# A nanobody on a ferritin-like helix

The starting design is a nanobody that lies along a helix near the C-terminus of its target, a ferritin-like domain-containing protein from Fulvivirga. Every structure and outcome here comes from computation, not measurement.

The target, possibly one domain of the full protein: MNKDLEKNIKKLVKINLDAHEGYKTAADNVNDNLLNTFLSQCAKDRKSYALSLAREINIEPDEISTHFKADLHRVWMDLRTSPQKFNAKTVLKECERGEKHAVEAYDDVVKENKYPASLEKQIRLQRDEINNKFDRIREMEKEYDLKDDMRNQQTSVP

The starting nanobody, numbered sequentially rather than by an antibody scheme: QVQLQESGGGLVQPGGSLRLSCAASGRDSSMSVVSWFRQAPGKEREFVAVAFSLLGETFYADSVQGRFTVSRDDAKNTVYLQMNSLKPEDTAVYYCAIVKRSDSGIRVDYWGQGTQVTVSS

Backbone model:
Amino acid sequence: MNKDLEKNIKKLVKINLDAHEGYKTAADNVNDNLLNTFLSQCAKDRKSYALSLAREINIEPDEISTHFKADLHRVWMDLRTSPQKFNAKTVLKECERGEKHAVEAYDDVVKENKYPASLEKQIRLQRDEINNKFDRIREMEKEYDLKDDMRNQQTSVP
Amino acid sequence: QVQLQESGGGLVQPGGSLRLSCAASGRDSSMSVVSWFRQAPGKEREFVAVAFSLLGETFYADSVQGRFTVSRDDAKNTVYLQMNSLKPEDTAVYYCAIVKRSDSGIRVDYWGQGTQVTVSS
């Protein structure tokens, strides 16, 4: 595997490890049971993607910490220290931003190199799964918006 | 296309209880937001309660808060409205509806046929 290809895979591993930490933090700080379950599953999925990609560059699960340092984005640090400044909709908006960024990074990585067919298929499948989570997060935000509209009693019943 | 069928309406004494059901059929409606509305004689149709599909939250009109409970059974594709401590003011035709947000507020995609609830001695 050439150095440019390996560098790009390492980038995706890092992005997924960061997202895993972000989703764990989000899940720990929401009170809605369905939302907690969804965010916890997203955290598990992103960890799985990181481990699977790391194996493609001969890094085993027990070697992850010697090759990567997961960073917690500032928004998630702020959530941990001042959770009262956040609500579920704000948490979802930050998750949406992160998922959109990840999809763009996956697309860039695929465009920049040629990959073995099985590795390219893995990257594209992970990209599509991340995009599906992005879409579901947006649908959850729409339900919060609908609730706000109903609370304000702005019902235009045809 | 989705069809909604309400059931469980009827005549009940003040202080009594009824449970309404809203069964959805047709193209997959299991991920839809279902709301209850009612229309009393001579009045505009008004919001009663909503069960969200992706969130564990429910929401009620002030006039029914604490007396009515909305719930979902996604396996049966059915939404329920448990109505307790019924008052004559609750007399209305009750409709279930699939709702979405639009640019101008709440949009109803599908209405049920309605079920009559009458609270009288």

CDR2 makes much of the contact. Its F52, L54 and L55 gather around the target's E143, which also accepts hydrogen bonds from the loop's backbone. CDR3 meets the target's D145, D149 and M150, while framework residues touch the target's tail at V157. Each trial makes substitutions in the incumbent, the best design so far.

## CDR2 and its neighbors along the helix

Trial 1. Carrying V50F+G105R, the complex is predicted to be far less stable than the incumbent. The binder's V50 rests against the target's M150, and G105 only grazes the target's D149. The variant cannot be placed reliably, so its contacts are unknown. Both substitutions add bulk, and either might crowd the helix.

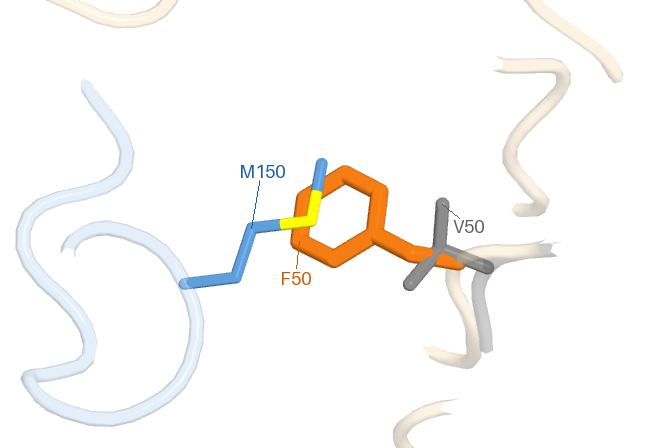
V50F overlaid on the earlier pose, with the old side chain in gray, the new one in orange and the target's M150 in blue. Here and below, any dashes link polar atoms that lie close in one sampled model; the discussion ignores those that don't recur across predictions.

Trial 2. According to the prediction, S35G+L55M makes the binder much worse at holding the target. The binder's S35 hardly reaches the target's M150, whereas L55 nestles among the target's M140, E143 and Y144. No dependable pose emerges, and this pair alone cannot show which change matters.

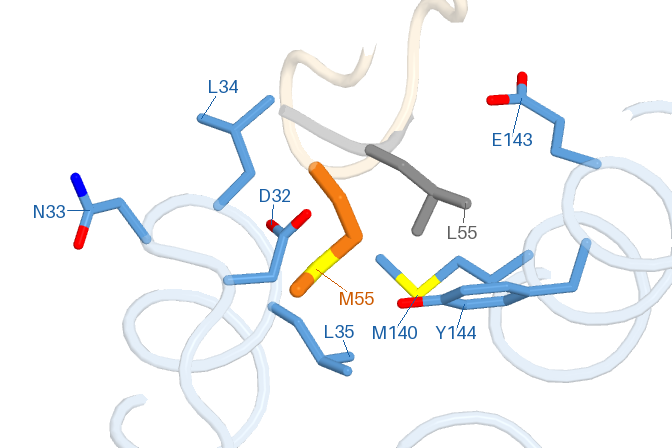
L55M overlaid on the earlier pose, near the target's M140, E143 and Y144.

Trial 3. V50E+L55A against the incumbent gives the incumbent a large advantage in predicted binding. Glutamate puts a charge where valine meets the target's nonpolar M150, and alanine removes most of leucine's contact surface. Either could be costly, though the variant's placement is too uncertain to tell.

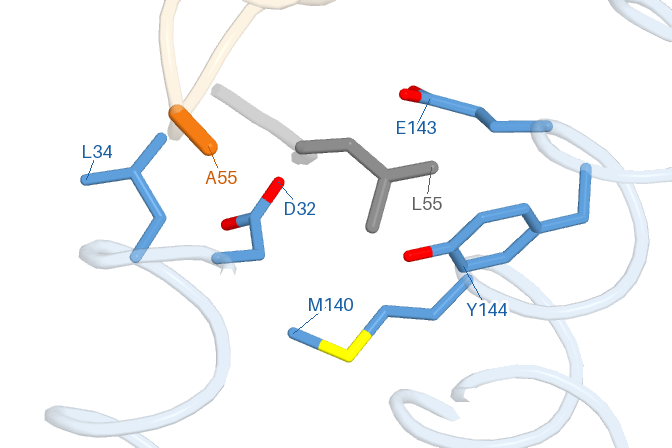
L55A overlaid on the earlier pose, near the target's M140, E143 and Y144.

Trial 4. The binder with V33R falls far behind the incumbent in modelled binding. V33, in CDR1, sits against the target's E143 and L146. Arginine might seem a natural partner for that glutamate, but no convincing pose results. The site probably suits a compact nonpolar side chain better than a long charged one.

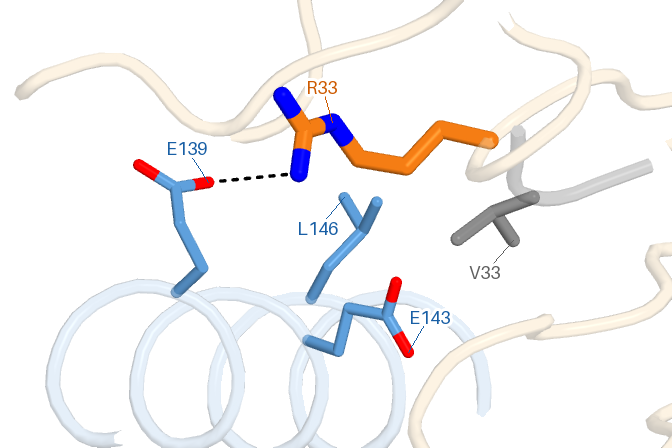
V33R beside the target's E139, E143 and L146.

Trial 5. With F52L in place, the binder is expected to underperform the incumbent. F52 spans the target's E143, L146 and K147, while leucine reaches only E143 and K147. The binder's F59 picks up K147, but its L55 stops pressing against E143. The ring seems to cover this stretch of helix more fully.

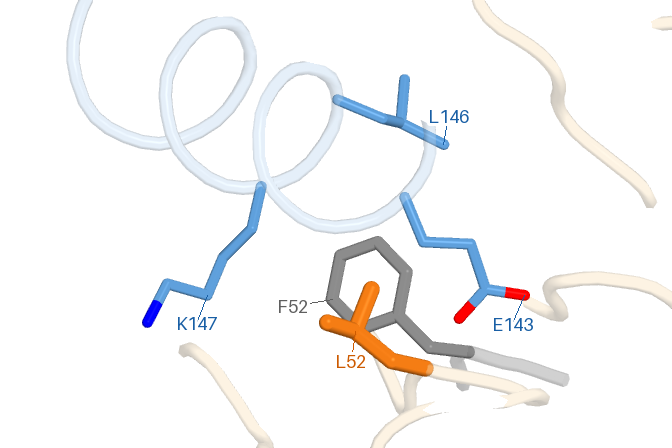
F52L with the target's E143, L146 and K147.

Trial 6. Carrying F52Y+L55G, the modelled complex appears much less stable than the incumbent. Tyrosine adds a hydroxyl to the ring facing the target's L146, and glycine removes the side chain that meets the target's M140 and Y144. The pose is unresolved, and the two effects cannot be separated here.

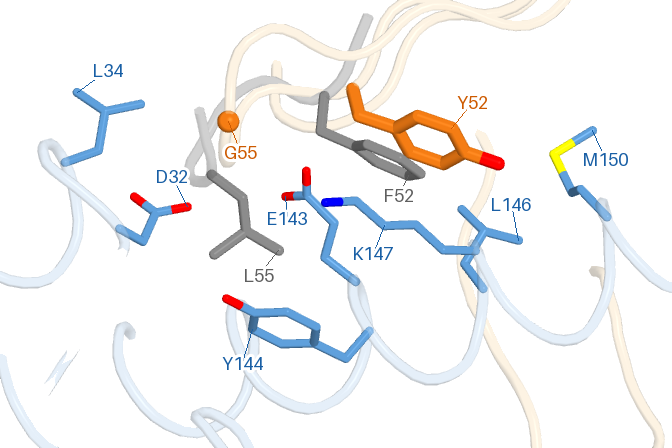
F52Y+L55G near the target's E143, Y144, L146 and K147.

Trial 7. According to the prediction, F52Y alone makes the binder far worse at holding the target. Again there is no trustworthy pose, so one added hydroxyl is enough to unsettle the model. It may lack room or a hydrogen-bond partner where phenylalanine lies against the helix.

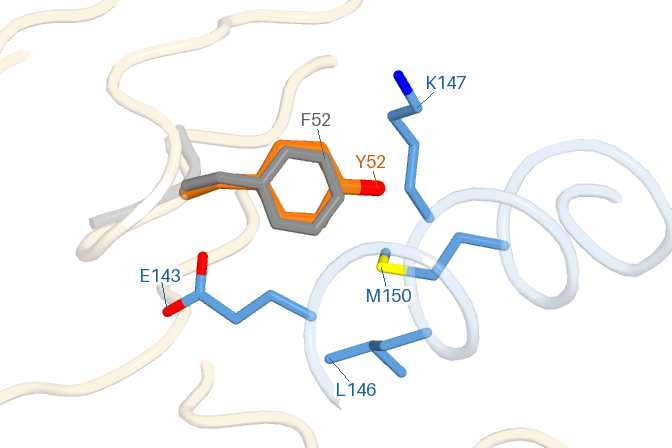
F52Y beside the target's E143, L146, K147 and M150.

Trial 8. For L54D+E57Y versus the incumbent, predicted binding heavily favors the incumbent. The binder's L54 touches the target's E139, M140 and E143, so aspartate would bring a negative charge close to two glutamates. Tyrosine also gives up E57's salt bridge to the target's K147. Both are plausible costs, but there is no reliable pose to check.

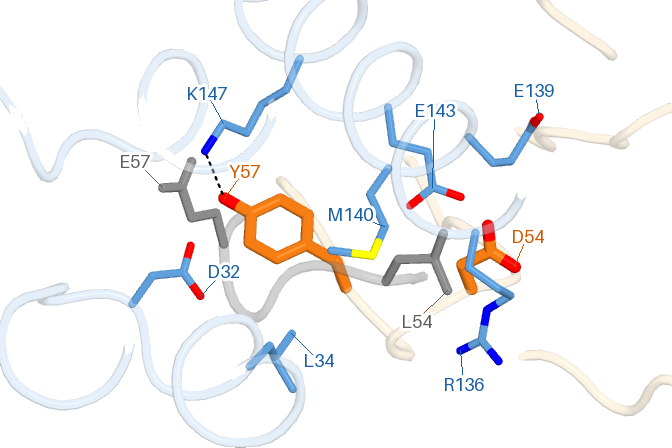
L54D+E57Y near the target's D32, E139, M140, E143 and K147.

Trial 9. This binder, carrying L55R+G105K, is computed to bind far less well than the incumbent. The target's E143 and D149 lie near these positions, yet the added positive charges yield no settled pose. Losing leucine's nonpolar fit may outweigh any attraction, although the lysine could also contribute.

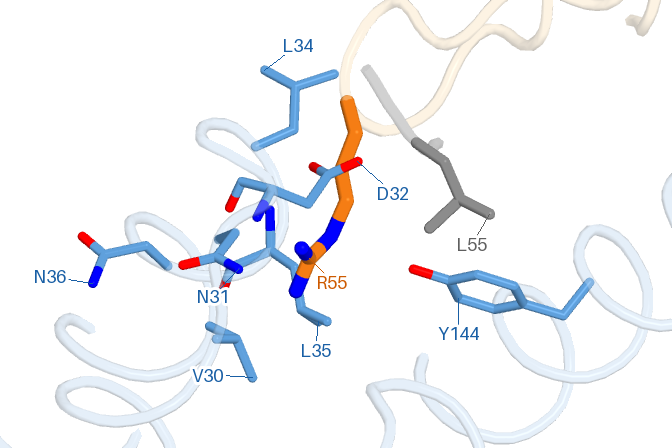
L55R overlaid on the earlier pose, near the target's D32, L34, L35 and Y144.

Trial 10. With only L55M in place, the binder is predicted to underperform the incumbent, and its pose is uncertain. Methionine is nonpolar too, which suggests that leucine's branched shape matters against the target's M140 and Y144. The drop is smaller than in trial 2, so S35G probably added a cost there.

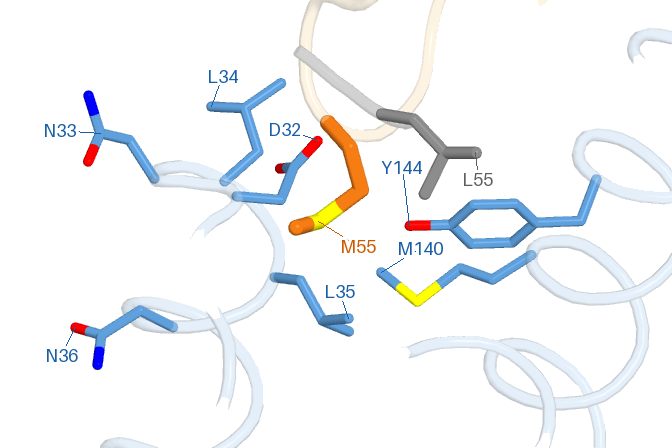
L55M overlaid on the earlier pose, near the target's L34, M140 and Y144.

## The CDR2 turn and CDR3

Trial 11. Carrying G56Q+R101K, the complex is predicted to be more stable than the incumbent. Binder position 56 trades a backbone hydrogen bond to the target's D32 for contact with the target's L34. K101 still lies against the target's D145 and D149, but keeps a salt bridge only to D149. The new L34 contact may help, though neither substitution is tested alone. This variant becomes the incumbent.

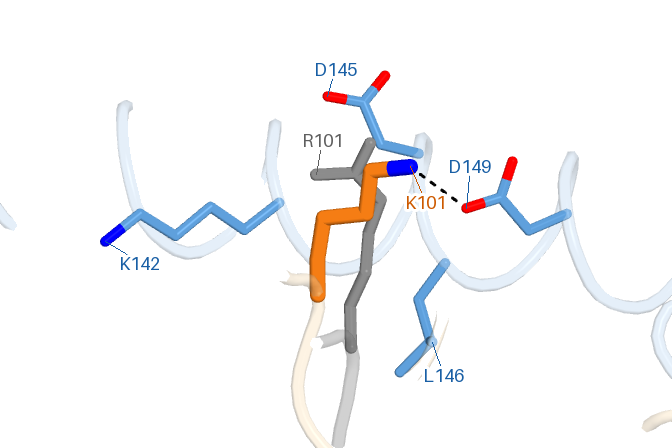
R101K with the target's K142, D145, L146 and D149.

Trial 12. According to the prediction, S53K makes the binder better at holding the target. In the incumbent, S53 hydrogen-bonds to the target's E143 through its backbone, and K53 does the same, so the contacts do not explain the gain. Longer-range attraction to this acidic stretch is one possibility. K53 is carried forward.

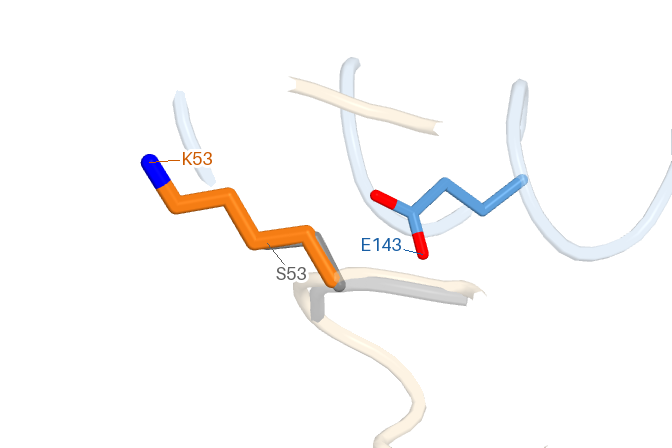
S53K beside the target's E143.

Trial 13. Between F52Y+E57D and the incumbent, the predicted binding advantage goes to the incumbent. D57 keeps the salt bridge to the target's K147 and no longer sits near the like-charged D32 of the target. Y52 loses the target's L146, as leucine did, even though the binder's V99 gains that contact and its S32 bonds to E143. Together with trial 7, this points toward the tyrosine as the likelier cost.

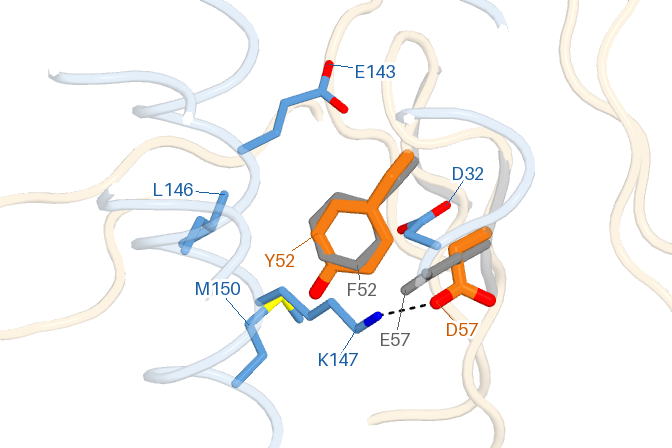
F52Y+E57D with the target's D32, E143, L146 and K147.

Trial 14. The variant with V99I+I106E outperforms the incumbent in modelled binding. V99 only brushes the target's L146 and M150, while the larger isoleucine settles against both. E106 gives up I106's contacts with the target's L146, D149 and M150 and finds no lasting partner.

The pose also shifts. The binder's S32 bonds to the target's E143, F59 moves from the target's R151 to K147, K101 reaches the target's K142, and F37 leaves the target's tail. Fuller nonpolar contact at position 99 could explain the gain, but so could the repositioning. Both substitutions join the incumbent.

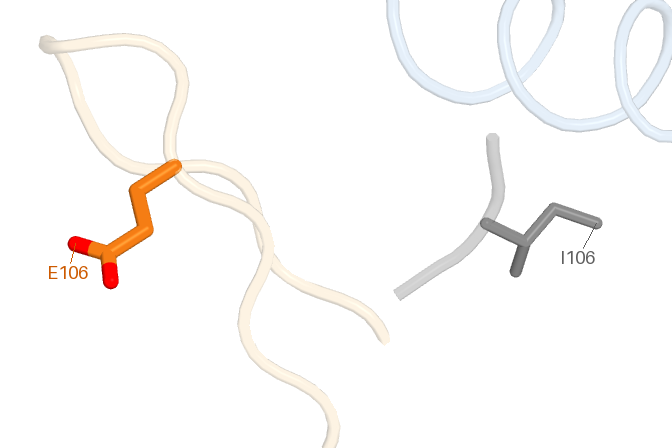
I106E, with the old binder overlaid on the new pose and no target residue close enough to draw.

## The flanks of the site

Trial 15. With S32K+R107S in place, the binder is expected to hold the target less well than the incumbent. K32 swaps serine's hydrogen bond to the target's E143 for a salt bridge to the target's E139. S107 loses arginine's contact with the target's L146 and only skims V157.

The binder shifts, breaking the salt bridges from its D103 to the target's R138 and K142. Its E57 and E106 also end up near the target's acidic D32 and D149, respectively. The new salt bridge apparently cannot repay those costs.

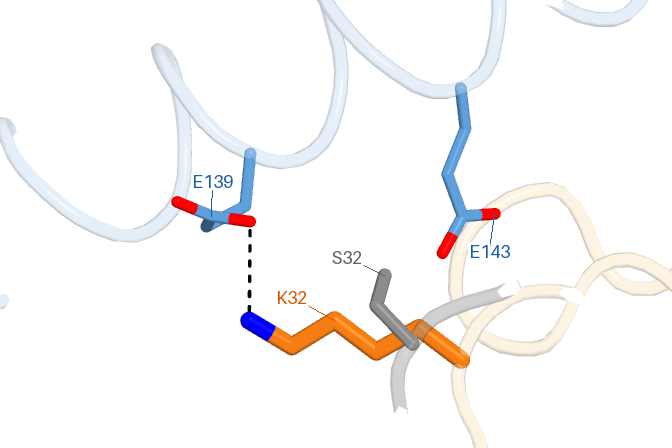
S32K with the target's E139 and E143.

Trial 16. Carrying V50I+F59M, the modelled complex appears about as stable as the incumbent. I50 keeps valine's contact with the target's M150, and M59 turns from the target's K147 to M150. The binder's F47 also reaches M150 and its E57 leans on K147, but I99 loses M150 and R107 loses the target's L146. The gains and losses seem to cancel, and the incumbent stays.

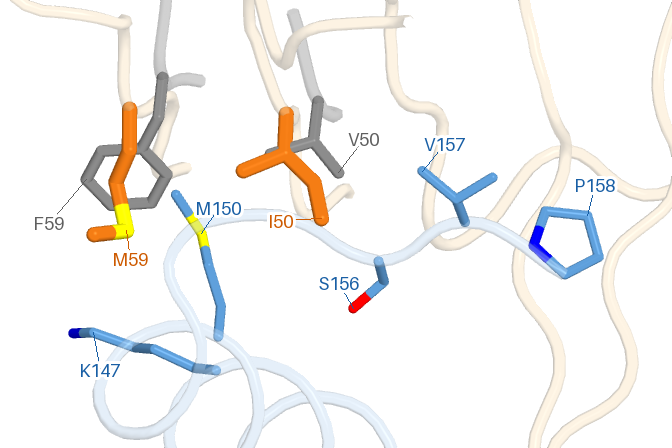
V50I+F59M with the target's K147, M150 and V157.

## The complex as a whole

The best design comes from trial 14 and carries S53K+G56Q+V99I+R101K+I106E. It is predicted to bind far better than the start, with a confidently modelled interface.

Its sequence: QVQLQESGGGLVQPGGSLRLSCAASGRDSSMSVVSWFRQAPGKEREFVAVAFKLLQETFYADSVQGRFTVSRDDAKNTVYLQMNSLKPEDTAVYYCAIIKKSDSGERVDYWGQGTQVTVSS

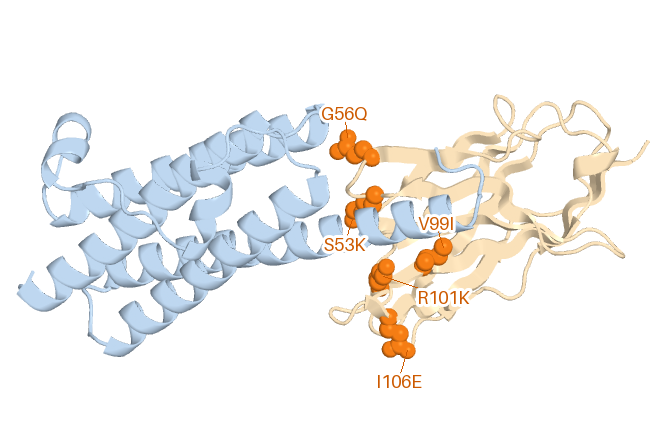
The final complex, with the target in pale blue, the binder in pale orange and the side chains changed from the start as orange spheres.

The predictions favor nonpolar cover along the target's helix, together with CDR2 backbone hydrogen bonds to the target's E143. On the binder, that means compact V33, phenylalanine at 52, leucines at 54 and 55, and valine or perhaps isoleucine at 50. I99 covers the target's L146 and M150, and Q56 reaches its L34, though each was tested only with a second substitution.

Around that core, the favored design has lysine at 53 and pairs its E57 with the target's K147, K101 with the target's D149, and D103 with the target's R138 and K142. The predictions argue against arginine at 33, leucine or tyrosine at 52, and even a mild change at 55. Replacing the core's nonpolar side chains with charged ones generally fares poorly in the models, even with an opposite charge nearby.